# Reading a nanobody interface through its side chains

An aspartate sits on a strand of the target, a WYL domain-containing protein from Nocardia cyriacigeorgica, offering a negative charge at a site that also includes leucines, threonines and a histidine. The binder facing it is a nanobody of 116 residues.

Target sequence: MAFAALAACGDKPGAEPTKRLAEPHRLVAAGTRWYLIAFDNDRGDWRTFRLDRITTVHRTGVRVPARELPDGMNAAAWLTRSPRRTAGVRQARVLLHEPLTHAQHRLSAHQGILEPADDNTCLLTTYPDTPEYLAAQLAVLPIPYTLLDPPELAPLLRRLAERAMAALPDDH

Starting binder: EVQLVESGGGLVQAGGSLRLSCAASGSISDLIIMGWYRQAPGKQRVVVASITRRGTAIYSNSVKGRFTISRDNAKNTVYLQMNSLKPEDTAVYYCWLKLRGRPAYWGQGTQVTVSS

Computed backbone of the complex, before any changes:
């Protein structure tokens, strides 16, 4: 059995908080942030809320039948598969040019999920975050890689590289 | 130097199939990954399917289950079998590859048009 809660949320910086009636489902840590996956009763759809943008919570005391995520998926799978209900959030997939066994010792666990690809490469899927944060995360990876998706990260990475080069003293 | 030549594009009705080929000339012994990107008019170029040196295939979600990537190592050729084509698959398809320590190489592109 689940319950509905009323929360005030700040969806954008500087905006007045929006009250929402929702059924909390799961808290999921991803990257450096926590997310609440909940069914938004006002919209009739599943939402992902950044926990740091929830300002107040009021438990209504109303008990409701528990809901399942679409297609019976668990919360981690739902969050990683498609965050399109959370504005401005993406996941990156990159092919690391090192074997899984080496990569897992050089990266921290909060950077994403590693899967083997072949004997000399592995696939990193980041946790969801803004494209700007993801570009910064990728720019400092200690392993050579190839960006597979999403395409909007490529110009962000290029701009970061250009700014870094422009900051260097002449002649070195 | 590596050159990539695509072939197999064309016009097909929705639900139909096409097979794209990309032949690589030159040495690709230090290959990391190769595959296919596509670009629809007014859109960004996006990955479709990739295959690693040892044959591990990686697909975008939009084509998984419909497209199959494969390689013929003897001919240095990569193939994209496209089944159950939809109008939203209409794009220029680009072959590409990445060698260790070098910028990526791109083909000229081949047009795929799927009519309803």
């Amino acid at each position: 059995m689940a319950f509905a809660a009323l929360a005030a949320c700040g969806d954008k910086p500087g905006a007045e908080p929006t009250k929402r009636l929702a059924e909390p489902h799961r808290l999921v840590a991803a990257g450096t942030r926590w997310y609440l996956i909940a069914f938004d009763n006002d919209r009739g759809d599943w939402r992902t809320f950044r926990l740091d943008r929830i300002t107040t919570v009021h438990r209504t005391g109303v008990r409701v039948p528990a809901r399942e995520l679409p297609d019976g998926m668990n919360a981690a799978a739902w969050l990683t598969r498609s965050p399109r209900r959370t504005a401005g959030v993406r996941q990156a997939r990159v092919l690391l040019h090192e074997p899984l066994t080496h990569a897992q010792h050089r990266l921290s666990a909060h950077q994403g999920i590693l899967e083997p690809a072949d004997d000399n490469t592995c696939l990193l899927t980041t946790y969801p975050d803004t494209p700007e944060y993801l570009a910064a995360q990728l720019a400092v990876l200690p392993i050579p890689y190839t960006l597979l998706d999403p395409p909007e990260l490529a110009p962000l990475l290029r701009r970061l590289a250009e700014r870094a080069m422009a900051a260097l003293p002449d002649d070195h | 130097e590596v050159q990539l030549v695509e072939s197999g594009g064309g016009l097909v009705q929705a639900g139909g199939s096409l097979r794209l080929s990309c032949a690589a000339s030159g040495s690709i012994s230090d290959l990391i990954i190769m595959g296919w990107y596509r670009q629809a008019p007014g859109k960004q170029r996006v990955v479709v399917a990739s295959i690693t040196r040892r044959g591990t295939a990686i697909y975008s979600n939009s084509v998984k289950g419909r497209f199959t990537i494969s390689r013929d190592n003897a001919k240095n050729t990569v193939y994209l079998q496209m089944n159950s084509l939809k109008p939203e698959d209409t794009a220029v398809y680009y072959c590409w590859l990445k060698l260790r320590g070098r910028p990526a190489y791109w083909g000229q592109g081949t047009q795929v048009t799927v009519s309803s």

All structures and binding outcomes here are computed, and none has been measured. Numbering runs sequentially along each chain and follows no antibody scheme.

At the start, the binder's CDR2 loop meets that aspartate, target Asp118, and its neighbours Ala117 and Asp119. CDR1 rests on target Leu95 and His97, CDR3 reaches His97 and Thr146, and the framework covers Leu148, Asp149 and Pro151. Each design is compared with its parent, the best so far, and its replacements carry forward only if it does better.

## 1. I58V and K98Q

Q: Is the predicted effect of I58V with K98Q on affinity positive, negative, or null?

A: Essentially null, so the parent stays. The shorter Val58 still rests on target Leu148 and also meets Arg93. Where Lys98 only grazes the target, Gln98 lies against His97 and hydrogen-bonds to Thr146. Other contacts shift, and binder Thr52 loses its hold on target Asp118, so gains and losses may cancel.

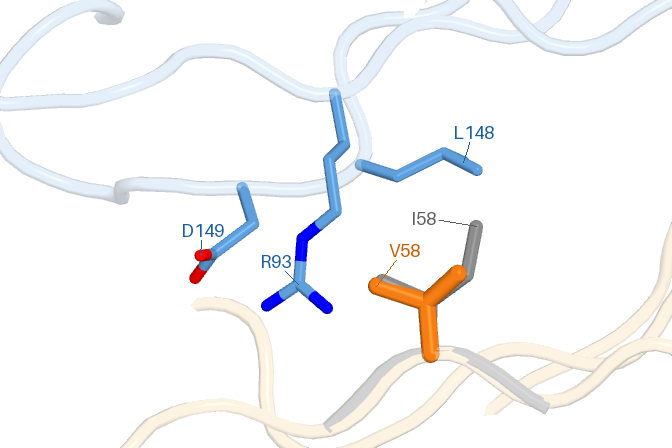
I58V near target Arg93, Leu148 and Asp149, with the old binder laid onto the new pose, the old side chain gray, the new one orange and target residues blue. Throughout, dashed lines are the polar contacts of just the one model drawn; a bond that most other predictions lack is treated as absent in the text.

## 2. I32D and Y59F

Q: What consequence do I32D and Y59F have for modelled binding?

A: It becomes far weaker, and the binder has no reliable placement. In the parent, Ile32 leans on target His97, while Tyr59 hydrogen-bonds through its backbone to target Arg93. Phenylalanine could keep that bond, which casts suspicion on the charged Asp32, though the two effects are not separated.

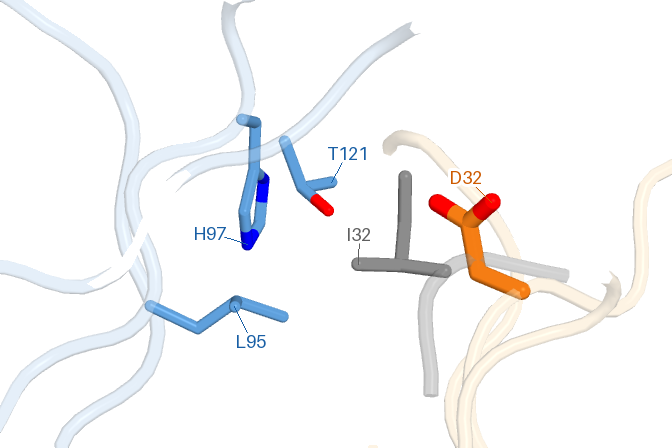
I32D laid onto the parent's pose, near target Leu95, His97 and Thr121.

## 3. T52Q

Q: Is T52Q predicted to make this nanobody a weaker binder?

A: Yes, much weaker. Binder Thr52 nestles against target Asp118 and hydrogen-bonds to it, whereas the variant cannot be placed with confidence. Glutamine can also donate a hydrogen bond, but its longer reach probably overshoots such a close partner.

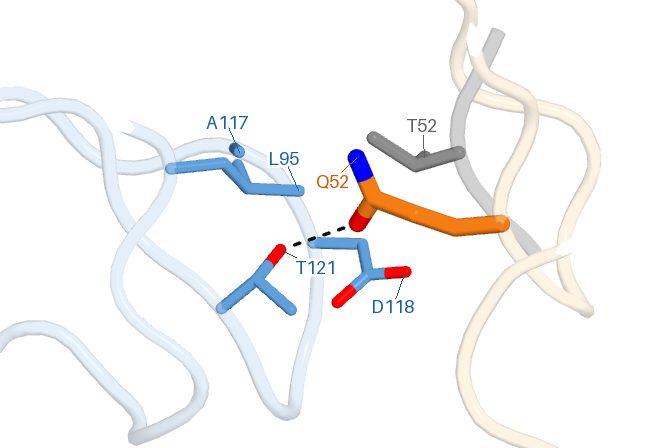
T52Q beside target Leu95, Ala117, Asp118 and Thr121.

## 4. R54Y

Q: I need predicted binding at least as good as the parent's. Does R54Y clear that bar?

A: No, it falls far short, with no dependable bound arrangement. Binder Arg54 lies against target Asp118 and Asp119, making a backbone hydrogen bond to the former and a salt bridge to the latter. Tyrosine's rigid ring may be hard to accommodate beside these acids.

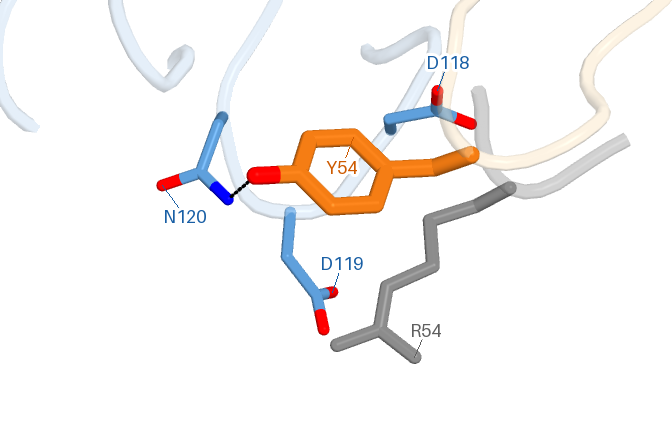
R54Y beside target Asp118, Asp119 and Asn120.

## 5. S50Y

Q: In your opinion, does S50Y push computed affinity up or down?

A: Down, sharply. Binder Ser50 only brushes target Leu148, and a ring might seem a good partner for that leucine. Yet the variant finds no convincing fit, suggesting that there is little spare room here.

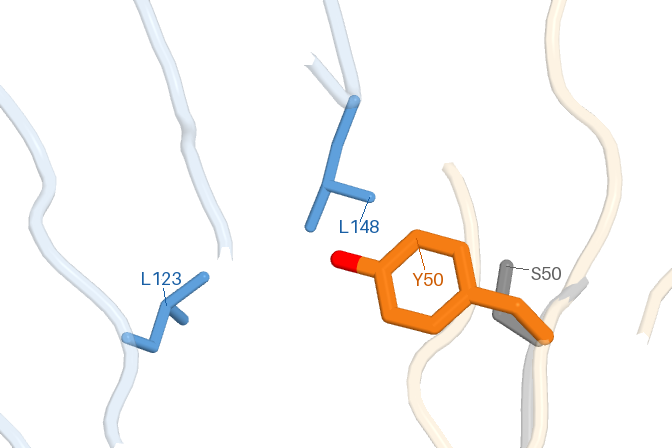
S50Y near target Leu123 and Leu148.

## 6. I32T and W96T

Q: Claim: the design with I32T and W96T is predicted to bind about as well as the parent. True or false?

A: False; it is expected to bind far worse, and its placement is uncertain. The parent sets Ile32 against target His97 and Trp96 against target Thr146. Both threonines offer less nonpolar surface, so either could be responsible.

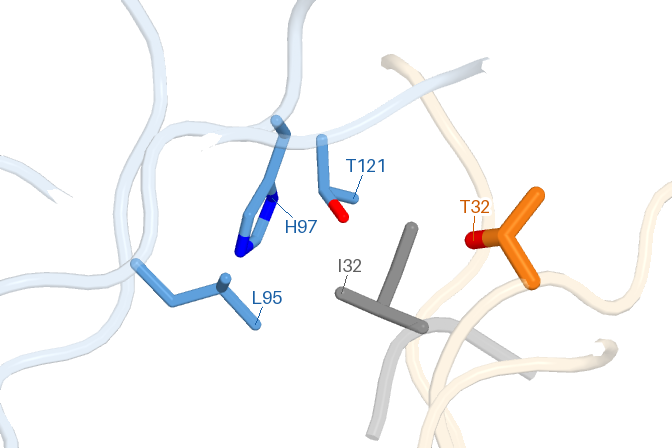
I32T near target Leu95, His97 and Thr121.

## 7. T52Y

Q: Is the effect of T52Y on modelled affinity positive, negative, or null?

A: Strongly negative, and no trustworthy complex emerges. Tyrosine keeps a hydroxyl but holds it at the far end of a ring, probably too distant to reproduce the bond from binder Thr52 to target Asp118.

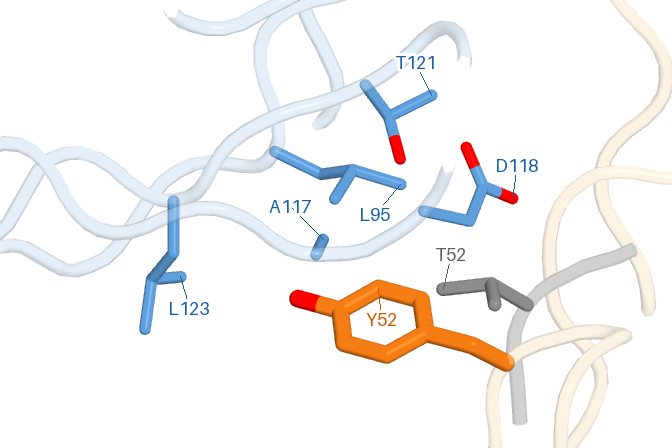
T52Y among target Leu95, Ala117, Asp118, Thr121 and Leu123.

## 8. T52S and R54P

Q: What do T52S and R54P do to predicted binding?

A: It becomes much weaker, with no settled pose. Both original residues hydrogen-bond to target Asp118. Serine keeps the hydroxyl of Thr52 but drops its methyl, while proline restricts the loop and has no backbone NH to donate. Proline is a plausible culprit, but it is not tested alone.

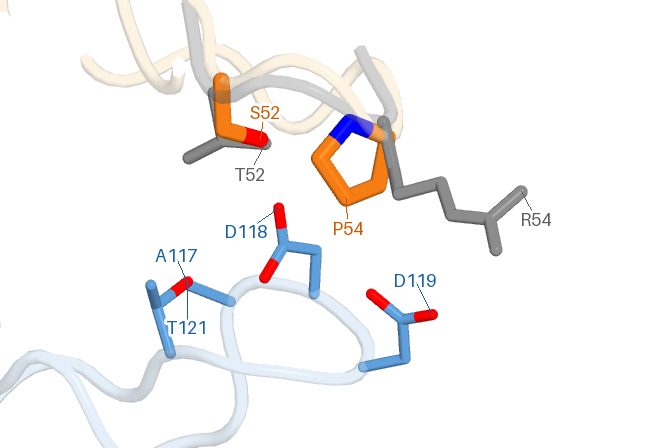
R54P and T52S laid onto the parent's pose, near target Ala117, Asp118, Asp119 and Thr121.

## 9. T56D

Q: Does T56D weaken the nanobody's computed binding?

A: Yes, greatly, leaving its position unresolved. Binder Thr56 sits against target Ala117 and hydrogen-bonds to its backbone. Aspartate removes that hydroxyl and brings a negative charge near target Asp118, which may repel it.

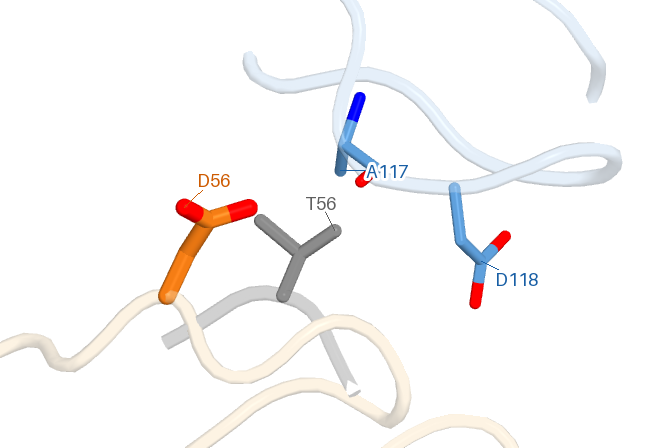
T56D beside target Ala117 and Asp118.

## 10. R54S and K98H

Q: Does the design with R54S and K98H at least match the parent's predicted affinity?

A: Yes, and surpasses it, becoming the new parent. Binder Ser54 keeps the backbone bond to target Asp118 and adds a side-chain hydrogen bond to it. His98 presses on target Thr146 and hydrogen-bonds to it, where lysine hardly made contact, and binder Ile33 now reaches Thr146 too.

Salt bridges from binder Arg53 and Arg54 to target Asp119 disappear, so they seem dispensable. Neither replacement can be given the credit alone.

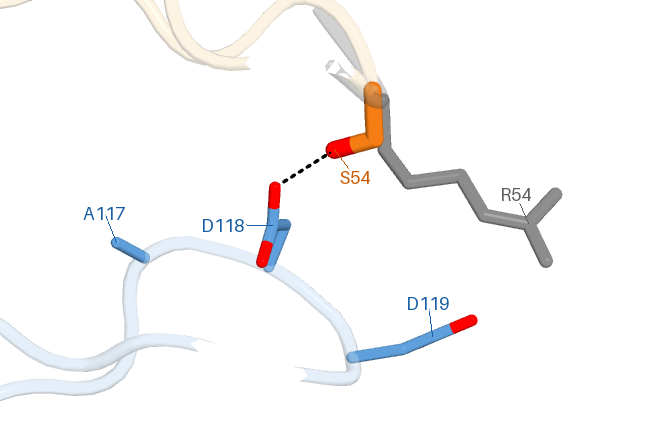
R54S beside target Ala117, Asp118 and Asp119.

## 11. I33F and R53N

Q: Would you expect I33F with R53N to move modelled affinity up or down?

A: Far down, with no credible pose. In the parent, Ile33 fits against target Leu95 and Thr146, while Arg53 merely skims Asp118. A phenyl ring may crowd the isoleucine's place, though Asn53 could also disturb CDR2.

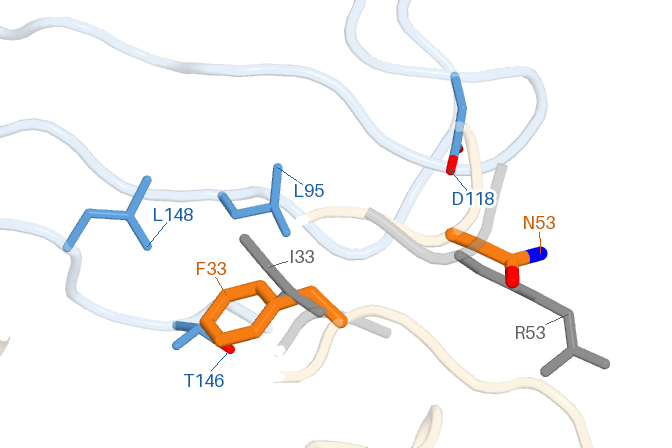
I33F and R53N near target Leu95, Asp118, Thr146 and Leu148.

## 12. S50R

Q: Claim: S50R leaves predicted binding about equal to the parent's. True or false?

A: False; it comes out worse. Unlike serine, binder Arg50 lies firmly against target Leu148 and hydrogen-bonds to the backbone of Leu147 and Leu148. But the binder shifts. Despite new contacts at target His97 and Thr121, framework Tyr37 loses its bond to the Leu147 backbone, and framework Gln44 and Val46 leave target Pro151. Making room for arginine apparently costs more than it returns.

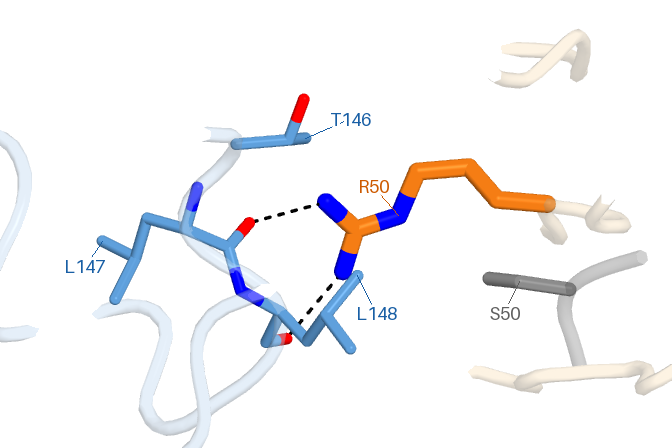
S50R beside target Thr146, Leu147 and Leu148.

## 13. I33L and T52I

Q: Is the computed effect of I33L with T52I on affinity positive, negative, or null?

A: Heavily negative, and the binder cannot be reliably positioned. The parent's Thr52 touches target Leu95 and hydrogen-bonds to Asp118, a bond isoleucine's side chain cannot make. Leucine moves the branch point of Ile33, perhaps spoiling its fit on target Leu95 and Thr146. Either change could account for the result.

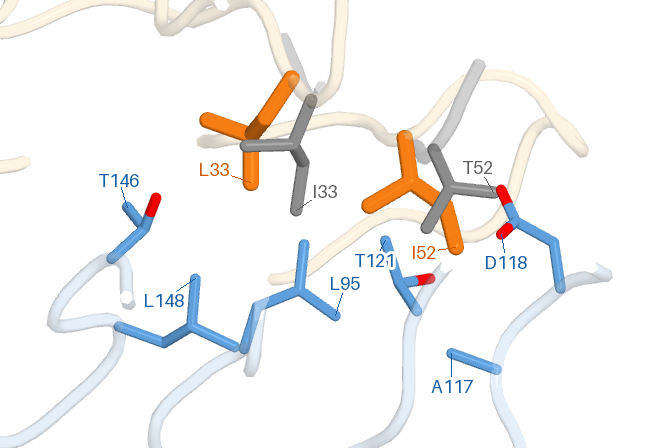
T52I and I33L near target Leu95, Asp118, Thr146 and Leu148.

## 14. S54G

Q: What consequence does S54G have for predicted binding?

A: It becomes stronger, and this design, which retains His98, is the new parent. Gly54 gives up serine's side-chain contacts with target Asp118 but keeps the backbone hydrogen bond, while binder Trp96 gains contact with target Leu148. Glycine allows backbone angles that other residues resist, which may let the loop settle more comfortably around the aspartate.

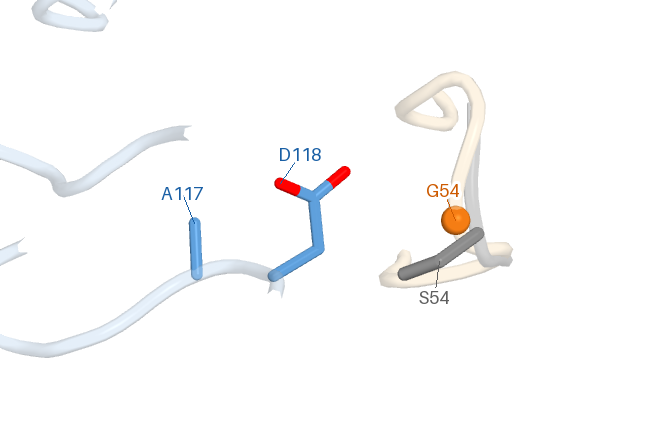
S54G beside target Ala117 and Asp118.

## 15. R53T and G54L

Q: Do R53T and G54L make for a weaker binder, as modelled?

A: Yes, weaker. Binder Thr53, like arginine, scarcely meets target Asp118. Leu54 lies against target Asp118 and Asp119 but loses the backbone bond, and binder Trp96 slips off target Leu148. The contacts point to position 54, where a greasy side chain seems a poor exchange for a hydrogen bond, although R53T may contribute.

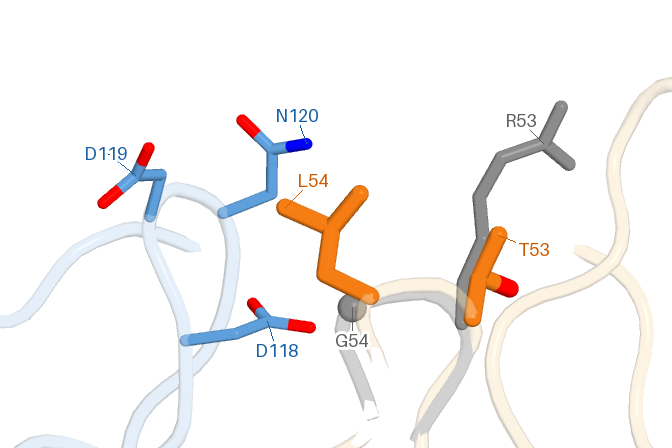
G54L and R53T near target Asp118, Asp119 and Asn120.

## 16. G54R and Y59W

Q: I need to keep the parent's predicted affinity. Does G54R with Y59W clear that bar?

A: No, it falls short. Binder Trp59 preserves the backbone bond to target Arg93. Arg54 regains its salt bridge with target Asp119, but its backbone bond to Asp118 goes, as does the contact of binder Trp96 with target Leu148. Charge pairing seems not to repay those losses, though Trp59 may have a cost of its own.

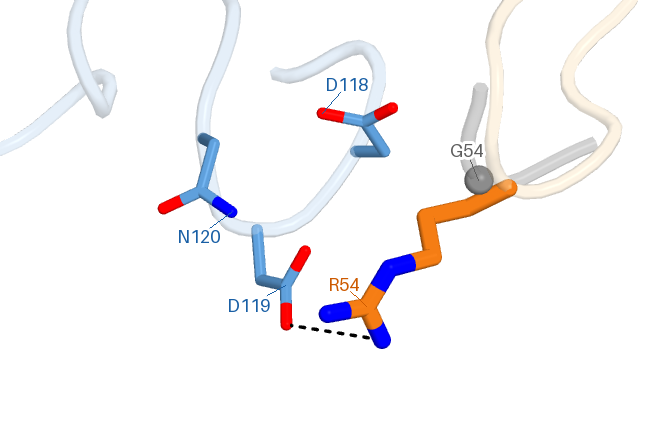
G54R beside target Asp118, Asp119 and Asn120.

## 17. T52P

Q: Which way do you think T52P pushes computed affinity, up or down?

A: Down, by a wide margin. Binder Thr52 rests on target Leu95 and hydrogen-bonds to Asp118, whereas Pro52 makes only glancing contact with them, Ala117 and Thr121. Binder Trp96 also parts from target Leu148. Losing the hydroxyl and constraining the backbone probably both hurt.

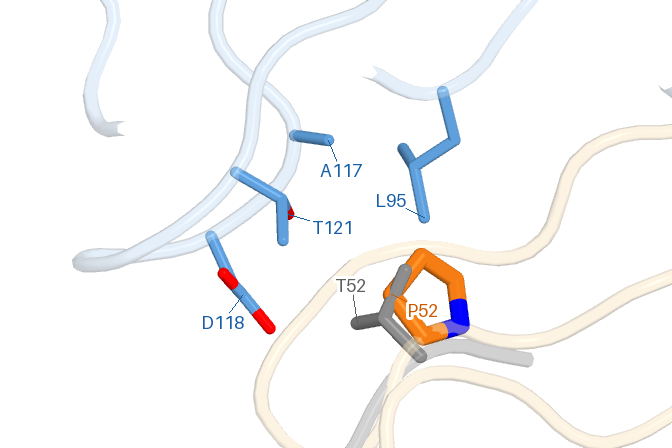
T52P among target Leu95, Ala117, Asp118 and Thr121.

## 18. I32S and R100L

Q: Claim: the design with I32S and R100L has about the parent's modelled affinity. True or false?

A: False; it does far worse and lacks a well-defined pose. Both original residues engage target His97, Ile32 by leaning on it and Arg100 by hydrogen-bonding to its backbone. Serine offers little packing surface and leucine has no side-chain donor, so this part of the interface may come loose through either change.

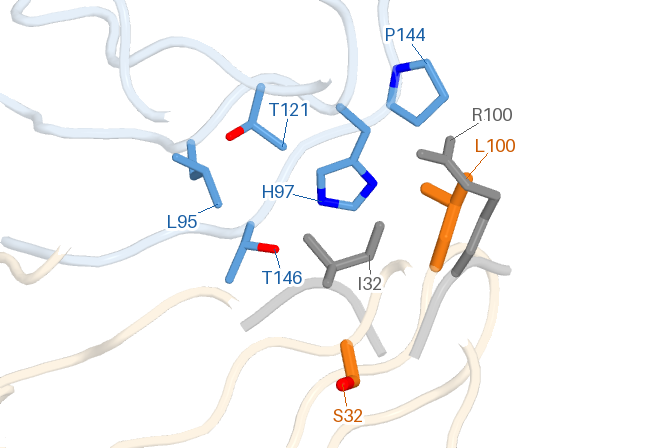
R100L and I32S laid onto the parent's pose, near target Leu95, His97, Pro144 and Thr146.

## What this target wants

The best overall is design 14, which differs from the start by R54G and K98H. It is predicted to bind far better than the starting nanobody, with moderate confidence in the modelled interface.

Final binder: EVQLVESGGGLVQAGGSLRLSCAASGSISDLIIMGWYRQAPGKQRVVVASITRGGTAIYSNSVKGRFTISRDNAKNTVYLQMNSLKPEDTAVYYCWLHLRGRPAYWGQGTQVTVSS

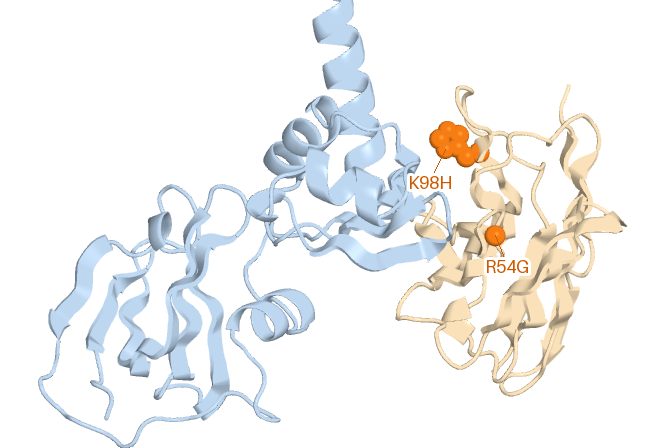
The final complex, with the target pale blue, the binder pale orange and side chains that differ from the start as orange spheres.

The predictions favor a compact CDR2 loop that hydrogen-bonds closely to target Ala117 and Asp118. Binder position 52 does best with threonine, probably for its short reach and hydroxyl, and position 56 prefers threonine to aspartate. Position 54 favors a small residue, glycine above all, with its backbone bonded to Asp118. A salt bridge to target Asp119 appears unnecessary.

Elsewhere, the favored binder uses nonpolar side chains: Ile32 on target His97, Ile33 on Leu95 and Thr146, Trp96 on Thr146 and Leu148, and Val47 and Ile58 on Leu148. Binder Gln44 and Val46 cover target Pro151. Hydrogen bonds run from binder His98 to target Thr146, from binder Tyr37 and Arg100 to the target backbone, and from the backbone of binder Tyr59 to target Arg93. These preferences are less certain, since those positions change only in pairs or not at all.

The predictions argue against bulk at binder positions 50, 52 and 54, proline at 52, negative charge at 56 and, more tentatively, polar residues at 32. They favor side chains that fit the available space and leave the existing backbone hydrogen bonds intact.